Shaping a minibinder against a fungal ankyrin repeat protein

A phenylalanine stands out on one of the target's helices, with acidic side chains close by. The target is an ankyrin repeat containing protein from Microbotryomycetes, and its designed partner was a 69-residue minibinder with three helices. Every structure and outcome here was computed, and nothing was measured.

Target sequence: MTDRPQPSADELAAFLDCCRFGDVEQDDLGDIQRFAAHYGDEWLAKARDDRGNTALHMAGGNGHTDIVQWLLPRLPESALVAQNDALSTPLHWIALNYHLPTLQLLCPRLPLSAFEIKNQHGKTAVQEAEEACEAFVVEEADQETDKGRERVRREKCVAYVLGCMGLGVKKPTGGDESKAEEAEGEVKAEKGEEDDAVKRLTVQAEQIKLEQEAKAKQA

Starting binder: MYEDKFKDQLDFYESQLSYLKEKIIKTGGNKKLKKYFRKDLKQFLDFLKDNGFSVKEQIEIIKKFLNIQ

Here is the predicted structure of the unmutated complex.
């Protein structure tokens, strides 16, 4: 008869929610730590949502660098390369969302074979990130906007992952002066027409809950 | 219309938004979950806008992911 408590489905879901939301004001990291203290570290790797996502998918994909930093020394290597139901690893999600600080925590701990893992679409994490970066075209007039800064962020992330895959490749030539210290005023390039549409979608999304709640009540 | 090249990113966002919608319904409209939903929805709209989706395409994808008529 085992004497260690087992988390319920609700407690596992709450743990994964802390990883997903990473709310500093709610002390979600503290709740993660308390969960581990109570149920044991093995659940940090075992917990999966209904799509097969692990804690590291959740915290990494959402860029919660503090939670990823705490998790990594407590996870077995198998958890670092775990595939969800779409065969995506945490690296796929972190790279797709261009979370450079999180990549810098994860990639040094990965075996080289991890960078070759393909998702359901037949693509590695860096292939997905490269393709989305190439699709993100920035016109010269937009270079000093949020769009231009986002392109740079994507390029840095792709370069970082490629560097990790290069097996002892020296750091990219950091002697170049392309260091853009943006003391920029973050001007949101908002068009009235698109802003109105986004605002309407936001209002509609808030109303969706009421309609779905009424439909679920009938079911 | 929204091409093979964004499949994994769309899967990520659909996972996030679908989960939050279902959890908001189950909890009867929890205020904190609604805040997270609005944050994730804004991030998704920014992703679509930043990757060249037209306003019409953004609305269409959102309706599909959230199962709105």
């Amino acid at each position: 008869m085992t004497d260690r408590p087992q988390p319920s489905a609700d407690e596992l879901a709450a743990f994964l929610d802390c990883c997903r939301f990473g709310d500093v004001e709610q002390d979600d990291l503290g709740d993660i730590q308390r969960f581990a203290a109570h149920y044991g570290d093995e659940w940090l790797a075992k917990a999966r949502d209904d799509r097969g996502n692990t804690a590291l998918h959740m915290a990494g994909g959402n860029g919660h660098t503090d939670i990823v930093q705490w998790l990594l020394p407590r996870l077995p290597e198998s958890a670092l390369v775990a595939q969800n139901d779409a065969l995506s690893t945490p690296l796929h999600w972190i790279a797709l969302n261009y979370h450079l600080p999180t990549l810098q925590l994860l990639c040094p701990r990965l075996p080289l074979s991890a960078f070759e893992i393909k998702n359901q679409h037949g693509k590695t994490a860096v292939q997905e990130a490269e393709e989305a970066c190439e699709a993100f075209v920035v016109e010269e007039a937009d270079q000093e906007t949020d769009k231009g800064r986002e392109r740079v962020r994507r390029e840095k992330c792709v370069a970082y992952v490629l560097g990790c895959m290069g097996l002892g490749v020296k750091k990219p030539t950091g002697g170049d002066e392309s260091k853009a210290e943006e003391a920029e005023g973050e001007v949101k390039a908002e068009k009235g027409e698109e802003d109105d549409a986004v605002k309407r979608l936001t209002v509609q999304a808030e109303q969706i809950k009421l309609e779905q709640e009424a439909k679920a009540k009938q079911a | 219309m929204y091409e093979d090249k964004f499949k994994d990113q769309l899967d990520f966002y659909e996972s996030q938004l679908s989960y939050l919608k279902e959890k908001i319904i189950k909890t009867g409209g929890n205020k904190k979950l609604k805040k997270y939903f609005r944050k994730d929805l804004k991030q998704f709209l920014d992703f679509l806008k930043d990757n060249g989706f037209s306003v019409k395409e953004q609305i269409e994808i959102i309706k599909k992911f959230l199962n709105i008529q």

That phenylalanine, target F21, lay against binder L20, L33 and Y36. The binder's first helix also ran past target R20, W93 and L96, while its second and third reached target L201. This design began as the current lead.

The first mutant combined D8E, Q16R and L41N. In helix 1, D8 had hydrogen-bonded to target S88 and N119, and Q16 to target R20 and N62. In helix 2, L41 had grazed target L201. The substitutions compromised predicted affinity. No reliable bound arrangement emerged, though an arginine placed beside target R20 may have been repelled.

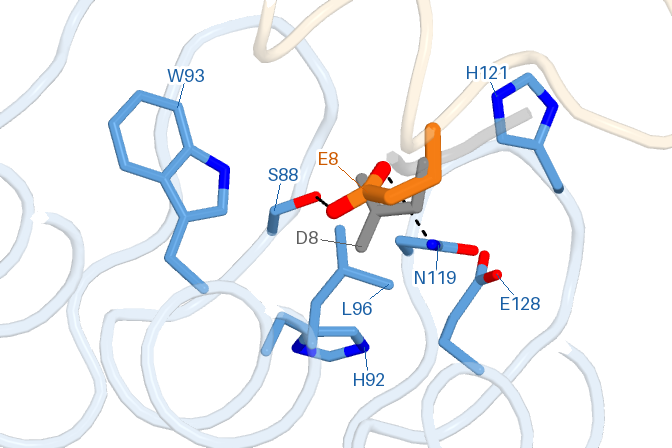
D8E near target S88, N119 and E128, with the old side chain gray, the new one orange and target residues blue. These views use one predicted model apiece and draw its polar contacts as dashes; the text goes by what most predictions agree on, which may be fewer bonds.

D8E was next paired with S15D, at a helix 1 serine that had brushed target R20 and R51. Placed in the current lead, the pair shifted predicted binding favorably, and both were kept. E8 retained the old contacts, while D15 formed salt bridges with those arginines despite lying near target D49. Charge pairing is a plausible reason, though neither change was tested alone.

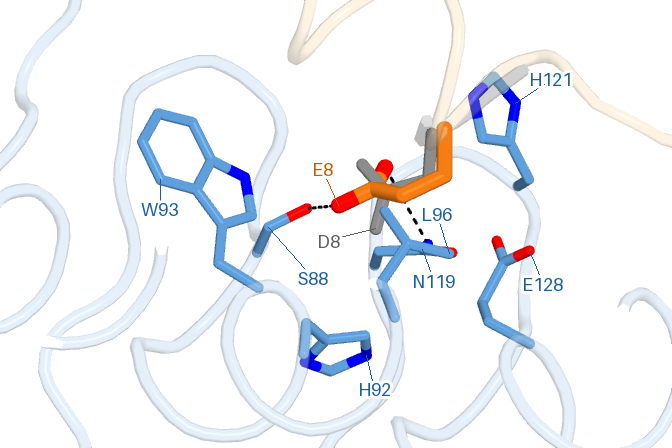
D8E among target S88, L96, N119 and E128.

F12R, Y19F and I24V all fell in helix 1. F12 had nestled against target G61, W93 and N97, Y19 had hydrogen-bonded to target D17, and I24 had skimmed target K209. This mutant was predicted to be strongly affinity-lowering and could not be placed reliably. Putting a charge in the ring's place and removing the tyrosine hydroxyl could both have hurt.

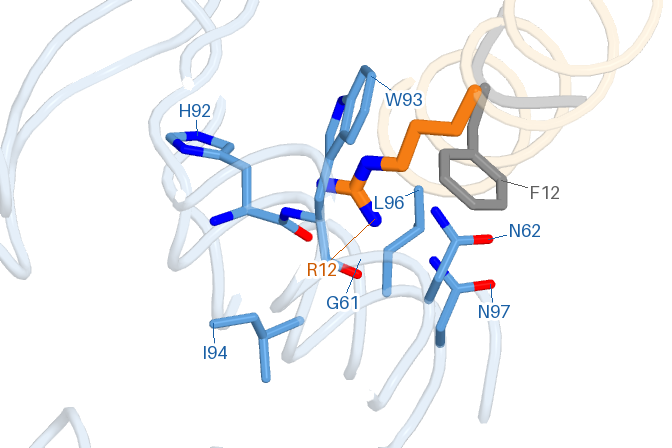
F12R overlaid on the earlier design's position, beside target G61, W93 and N97.

Consider E8D with E14P, where E8 had bonded to target S88 and N119 and E14 had paired with target R51. Relative to the current lead, predicted affinity was greatly lowered, and the model found no convincing complex. Aspartate had already fitted at position 8, so suspicion falls on proline, which interrupts a helix's backbone hydrogen bonds.

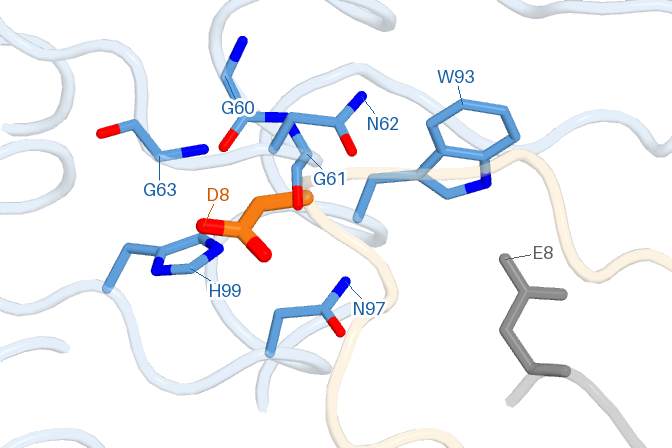
E8D overlaid on the earlier design's position, with target N62, W93 and N97.

L20F changed a leucine resting on target F21, and K63D a helix 3 lysine just within reach of target Q204. This mutant was predicted to perform on par with the current lead and was set aside. The new ring still met target F21, suggesting that either hydrophobic side chain could serve.

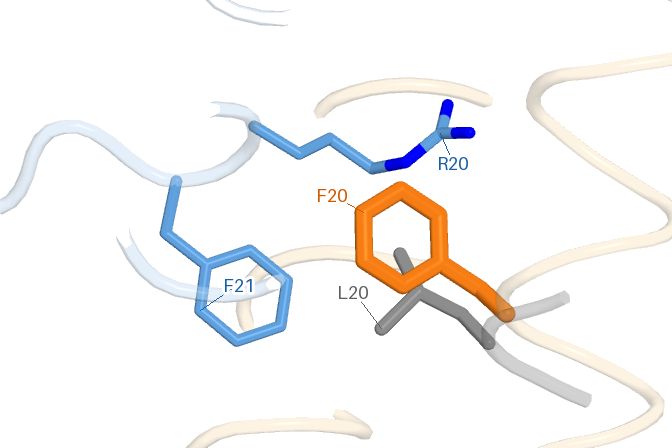
L20F beside target R20 and F21.

Next came E14A, G28K and L33T. E14 had paired with target R51, the loop residue G28 had brushed target E213, and L33 in helix 2 had leaned on target F21. In the model, this mutant seemed to bind less strongly than the current lead. None of the replacements held a steady contact, so losing the salt bridge, the hydrophobic packing or glycine's flexibility may have mattered.

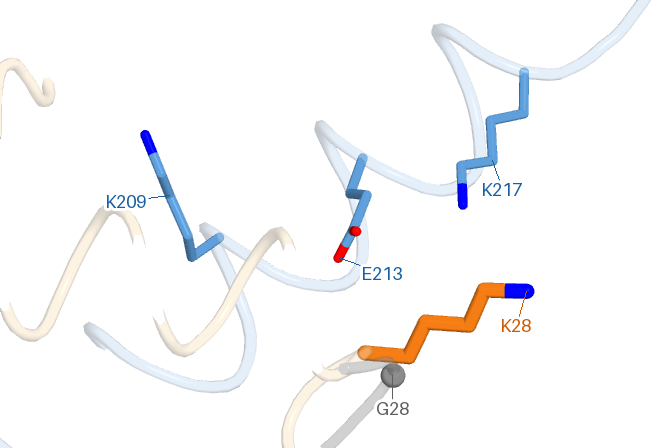
G28K near target K209, E213 and K217.

Y13F, I24S and K34F altered peripheral residues: Y13 had grazed target N97, I24 had skimmed target K209, and K34 had no lasting partner. The substitutions spared predicted affinity but were not adopted. The binder shifted, and F34 settled against target K209 and L210, a gain perhaps offset by contacts lost elsewhere.

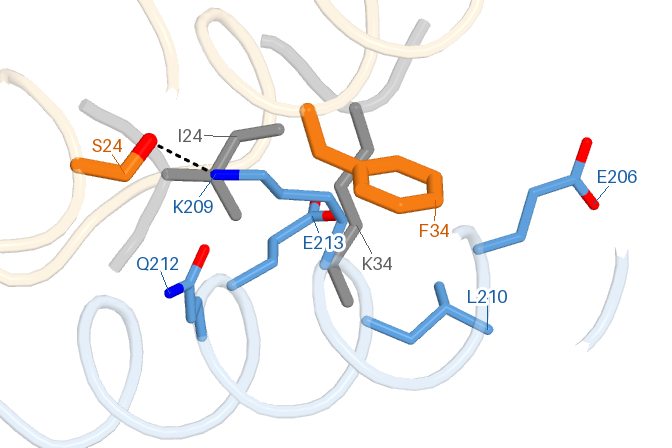
K34F and I24S near target K209, L210 and Q212.

E8S, Y36F and V55A followed. E8 had bonded to target S88 and N119, Y36 had touched target F21 and bonded to target D23, and V55 in helix 3 had met target E194. Together they left predicted binding where it was, and the current lead stayed. S8 hydrogen-bonded to target N119 and E128, F36 kept its packing without the hydrogen bond, and A55 lost contact. Relief of repulsion from target E128 may have balanced the losses.

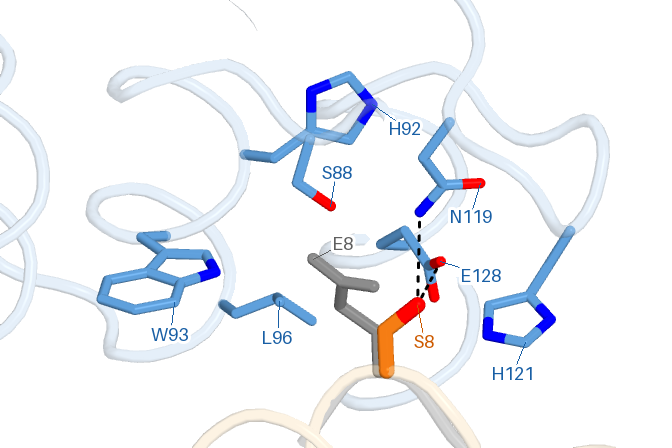
E8S beside target S88, N119 and E128.

Another mutant carried K7S, K32R and Y36H. K7 had rested on target H121, while in helix 2 both K32 and Y36 had engaged target D23. The combination was predicted to be affinity-enhancing and became the current lead. S7 and H36 preserved the earlier contacts, and R32 lay against target F21 while forming salt bridges with target D23 and D28. Binder K35 also paired with target D23. Arginine's flat, charged tip plausibly suits a ring bordered by acids, although its contribution was not isolated.

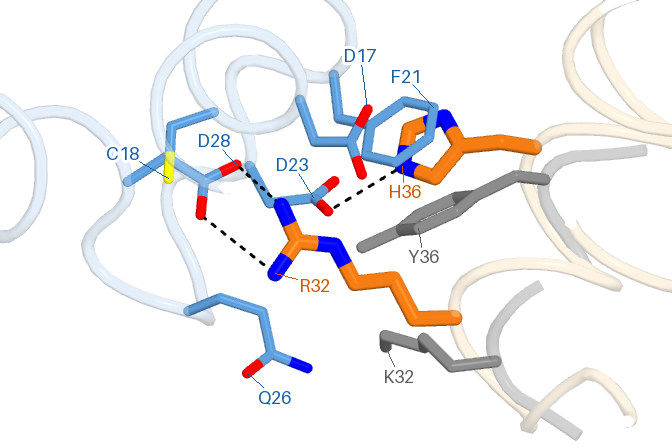
K32R and Y36H around target F21, D23 and D28.

Take R32Q with L41M, replacing that arginine and a leucine that had lightly touched target T202 and A205. Predicted affinity was lowered relative to the current lead. Q32 met only target Q26, M41 found no steady partner, and the binder shifted, breaking its salt bridges to target R51. Losing the positive charge at position 32 probably contributed.

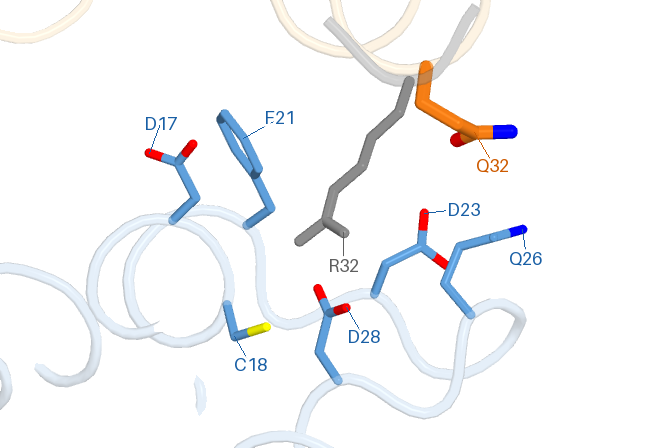
R32Q near target F21, D23, Q26 and D28.

G28Y and N30H changed the loop after helix 1, and N51V changed helix 2. G28 had only brushed the region of target E213, N30 had no stable contact, and N51 had grazed target F136. This mutant was predicted to perform far worse than the current lead, with no dependable placement. Such faint contacts do not explain the drop, though the loop may need the backbone shapes that glycine and asparagine allow.

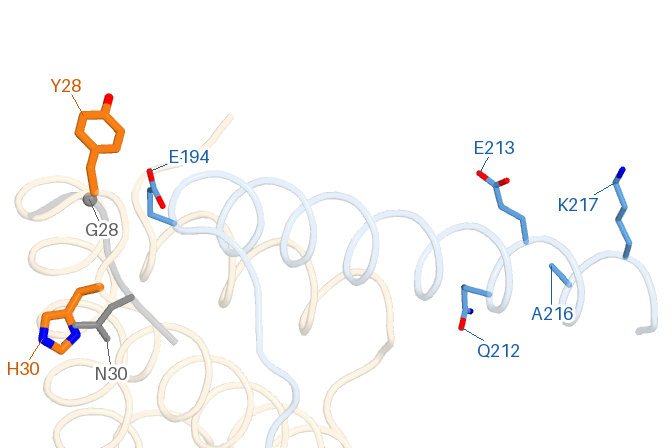
G28Y and N30H with target E213, A216 and K217.

E8L and R32V replaced the glutamate bonded to target S88, W93 and N119 and the arginine paired with target D23 and D28. This mutant appeared, by prediction, to bind less strongly than the current lead. L8 lay against target H92, L96 and E128 without hydrogen bonds, and V32 reached only target Q26. Nonpolar packing apparently could not replace the polar interactions.

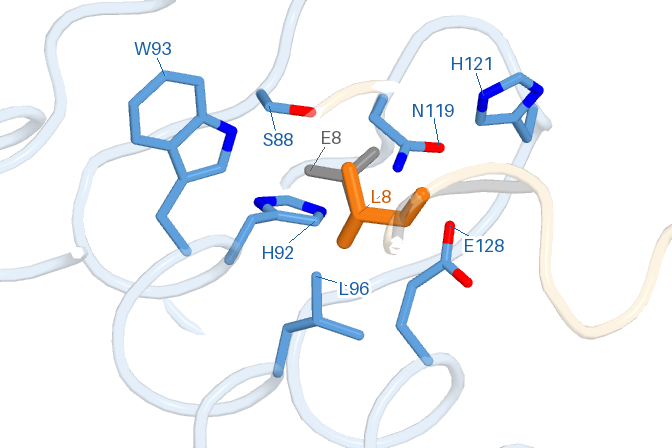
E8L among target H92, L96 and E128.

L33Y, D40M and N51H all lay in helix 2. L33 had leaned on target F21, D40 had no regular partner, and N51 had grazed target F136. The substitutions boosted predicted affinity and were carried forward. Y33 stayed against target F21 and hydrogen-bonded to target D17, H51 packed against target F136, and M40 brushed target N62. The new ring contacts may have outweighed the salt bridges to target D17 and R20 that were lost as the binder shifted.

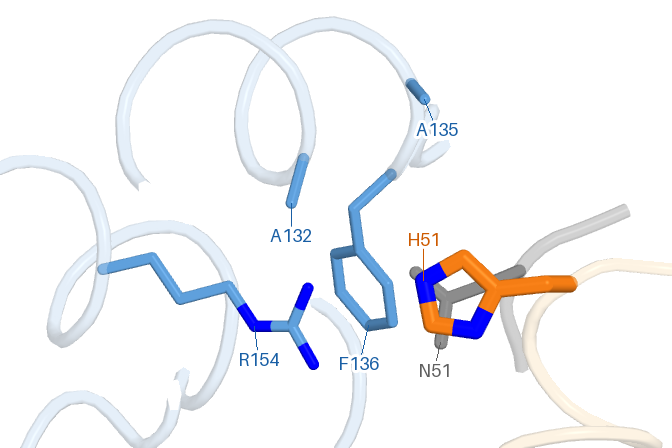
N51H near target A135, F136 and R154.

Then came D4E, F6V and K63L. D4 had skimmed target K123, F6 had rested on target A135, and K63 now lacked a steady contact. Placed in the current lead, they left predicted binding about where it was and were not kept. The binder moved, with V6 meeting target A132 and L63 meeting target I208. The loss of binder K35's salt bridge may have cancelled any gain.

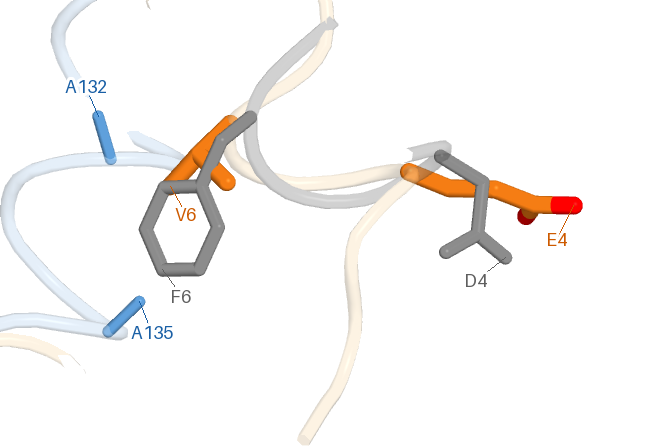
F6V and D4E with target A132 and A135.

D4E, near target K123, was also combined with Q9S and I68L. Q9 had touched target L96, and I68 in the binder's tail had touched target I208. This mutant was predicted to be affinity-preserving, and the current lead stood. In a shifted complex, E4 and S9 kept the old partners while L68 lost its contact, suggesting that the tail contributed little.

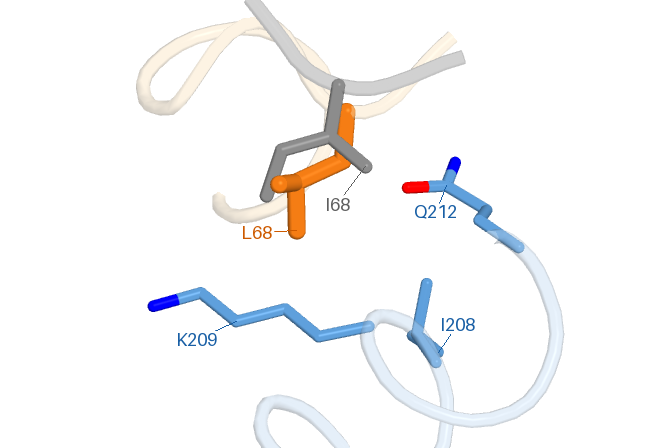
I68L near target I208, K209 and Q212.

The best design overall carried K7S, D8E, S15D, K32R, L33Y, Y36H, D40M and N51H. It was predicted to bind far better than the starting binder, with a confidently modelled interface.

Final binder: MYEDKFSEQLDFYEDQLSYLKEKIIKTGGNKRYKKHFRKMLKQFLDFLKDHGFSVKEQIEIIKKFLNIQ

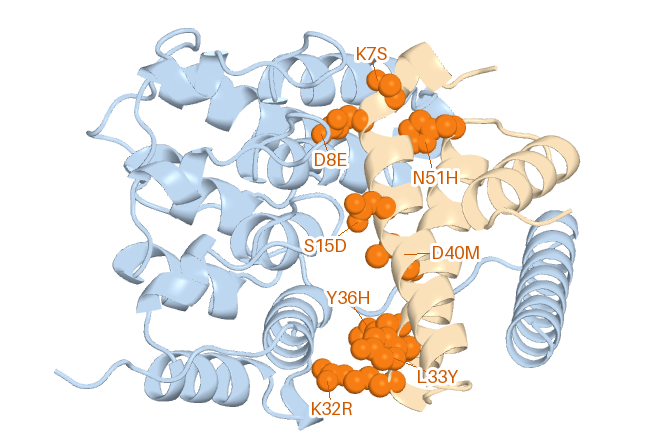
The final complex, with the target pale blue, the binder pale orange and side chains that differ from the start as orange spheres.

Because substitutions came in groups, the preferences of single positions remain inferences. Around target F21, the predictions favor a hydrophobic residue at binder position 20 and side chains that cover the ring while engaging nearby acids: arginine at 32, tyrosine at 33 and a ring such as histidine at 36. Histidine at 51 adds packing against target F136.

Along helix 1, they favor keeping F12 against target W93, Q16 and Y19 for hydrogen bonds, and aspartate at 15 facing target R51. Position 8 suits a hydrogen-bonding residue such as glutamate or serine. They disfavor proline within that helix, arginine at 12 or 16, an uncharged residue at 32, and bulky replacements for the loop glycine at 28.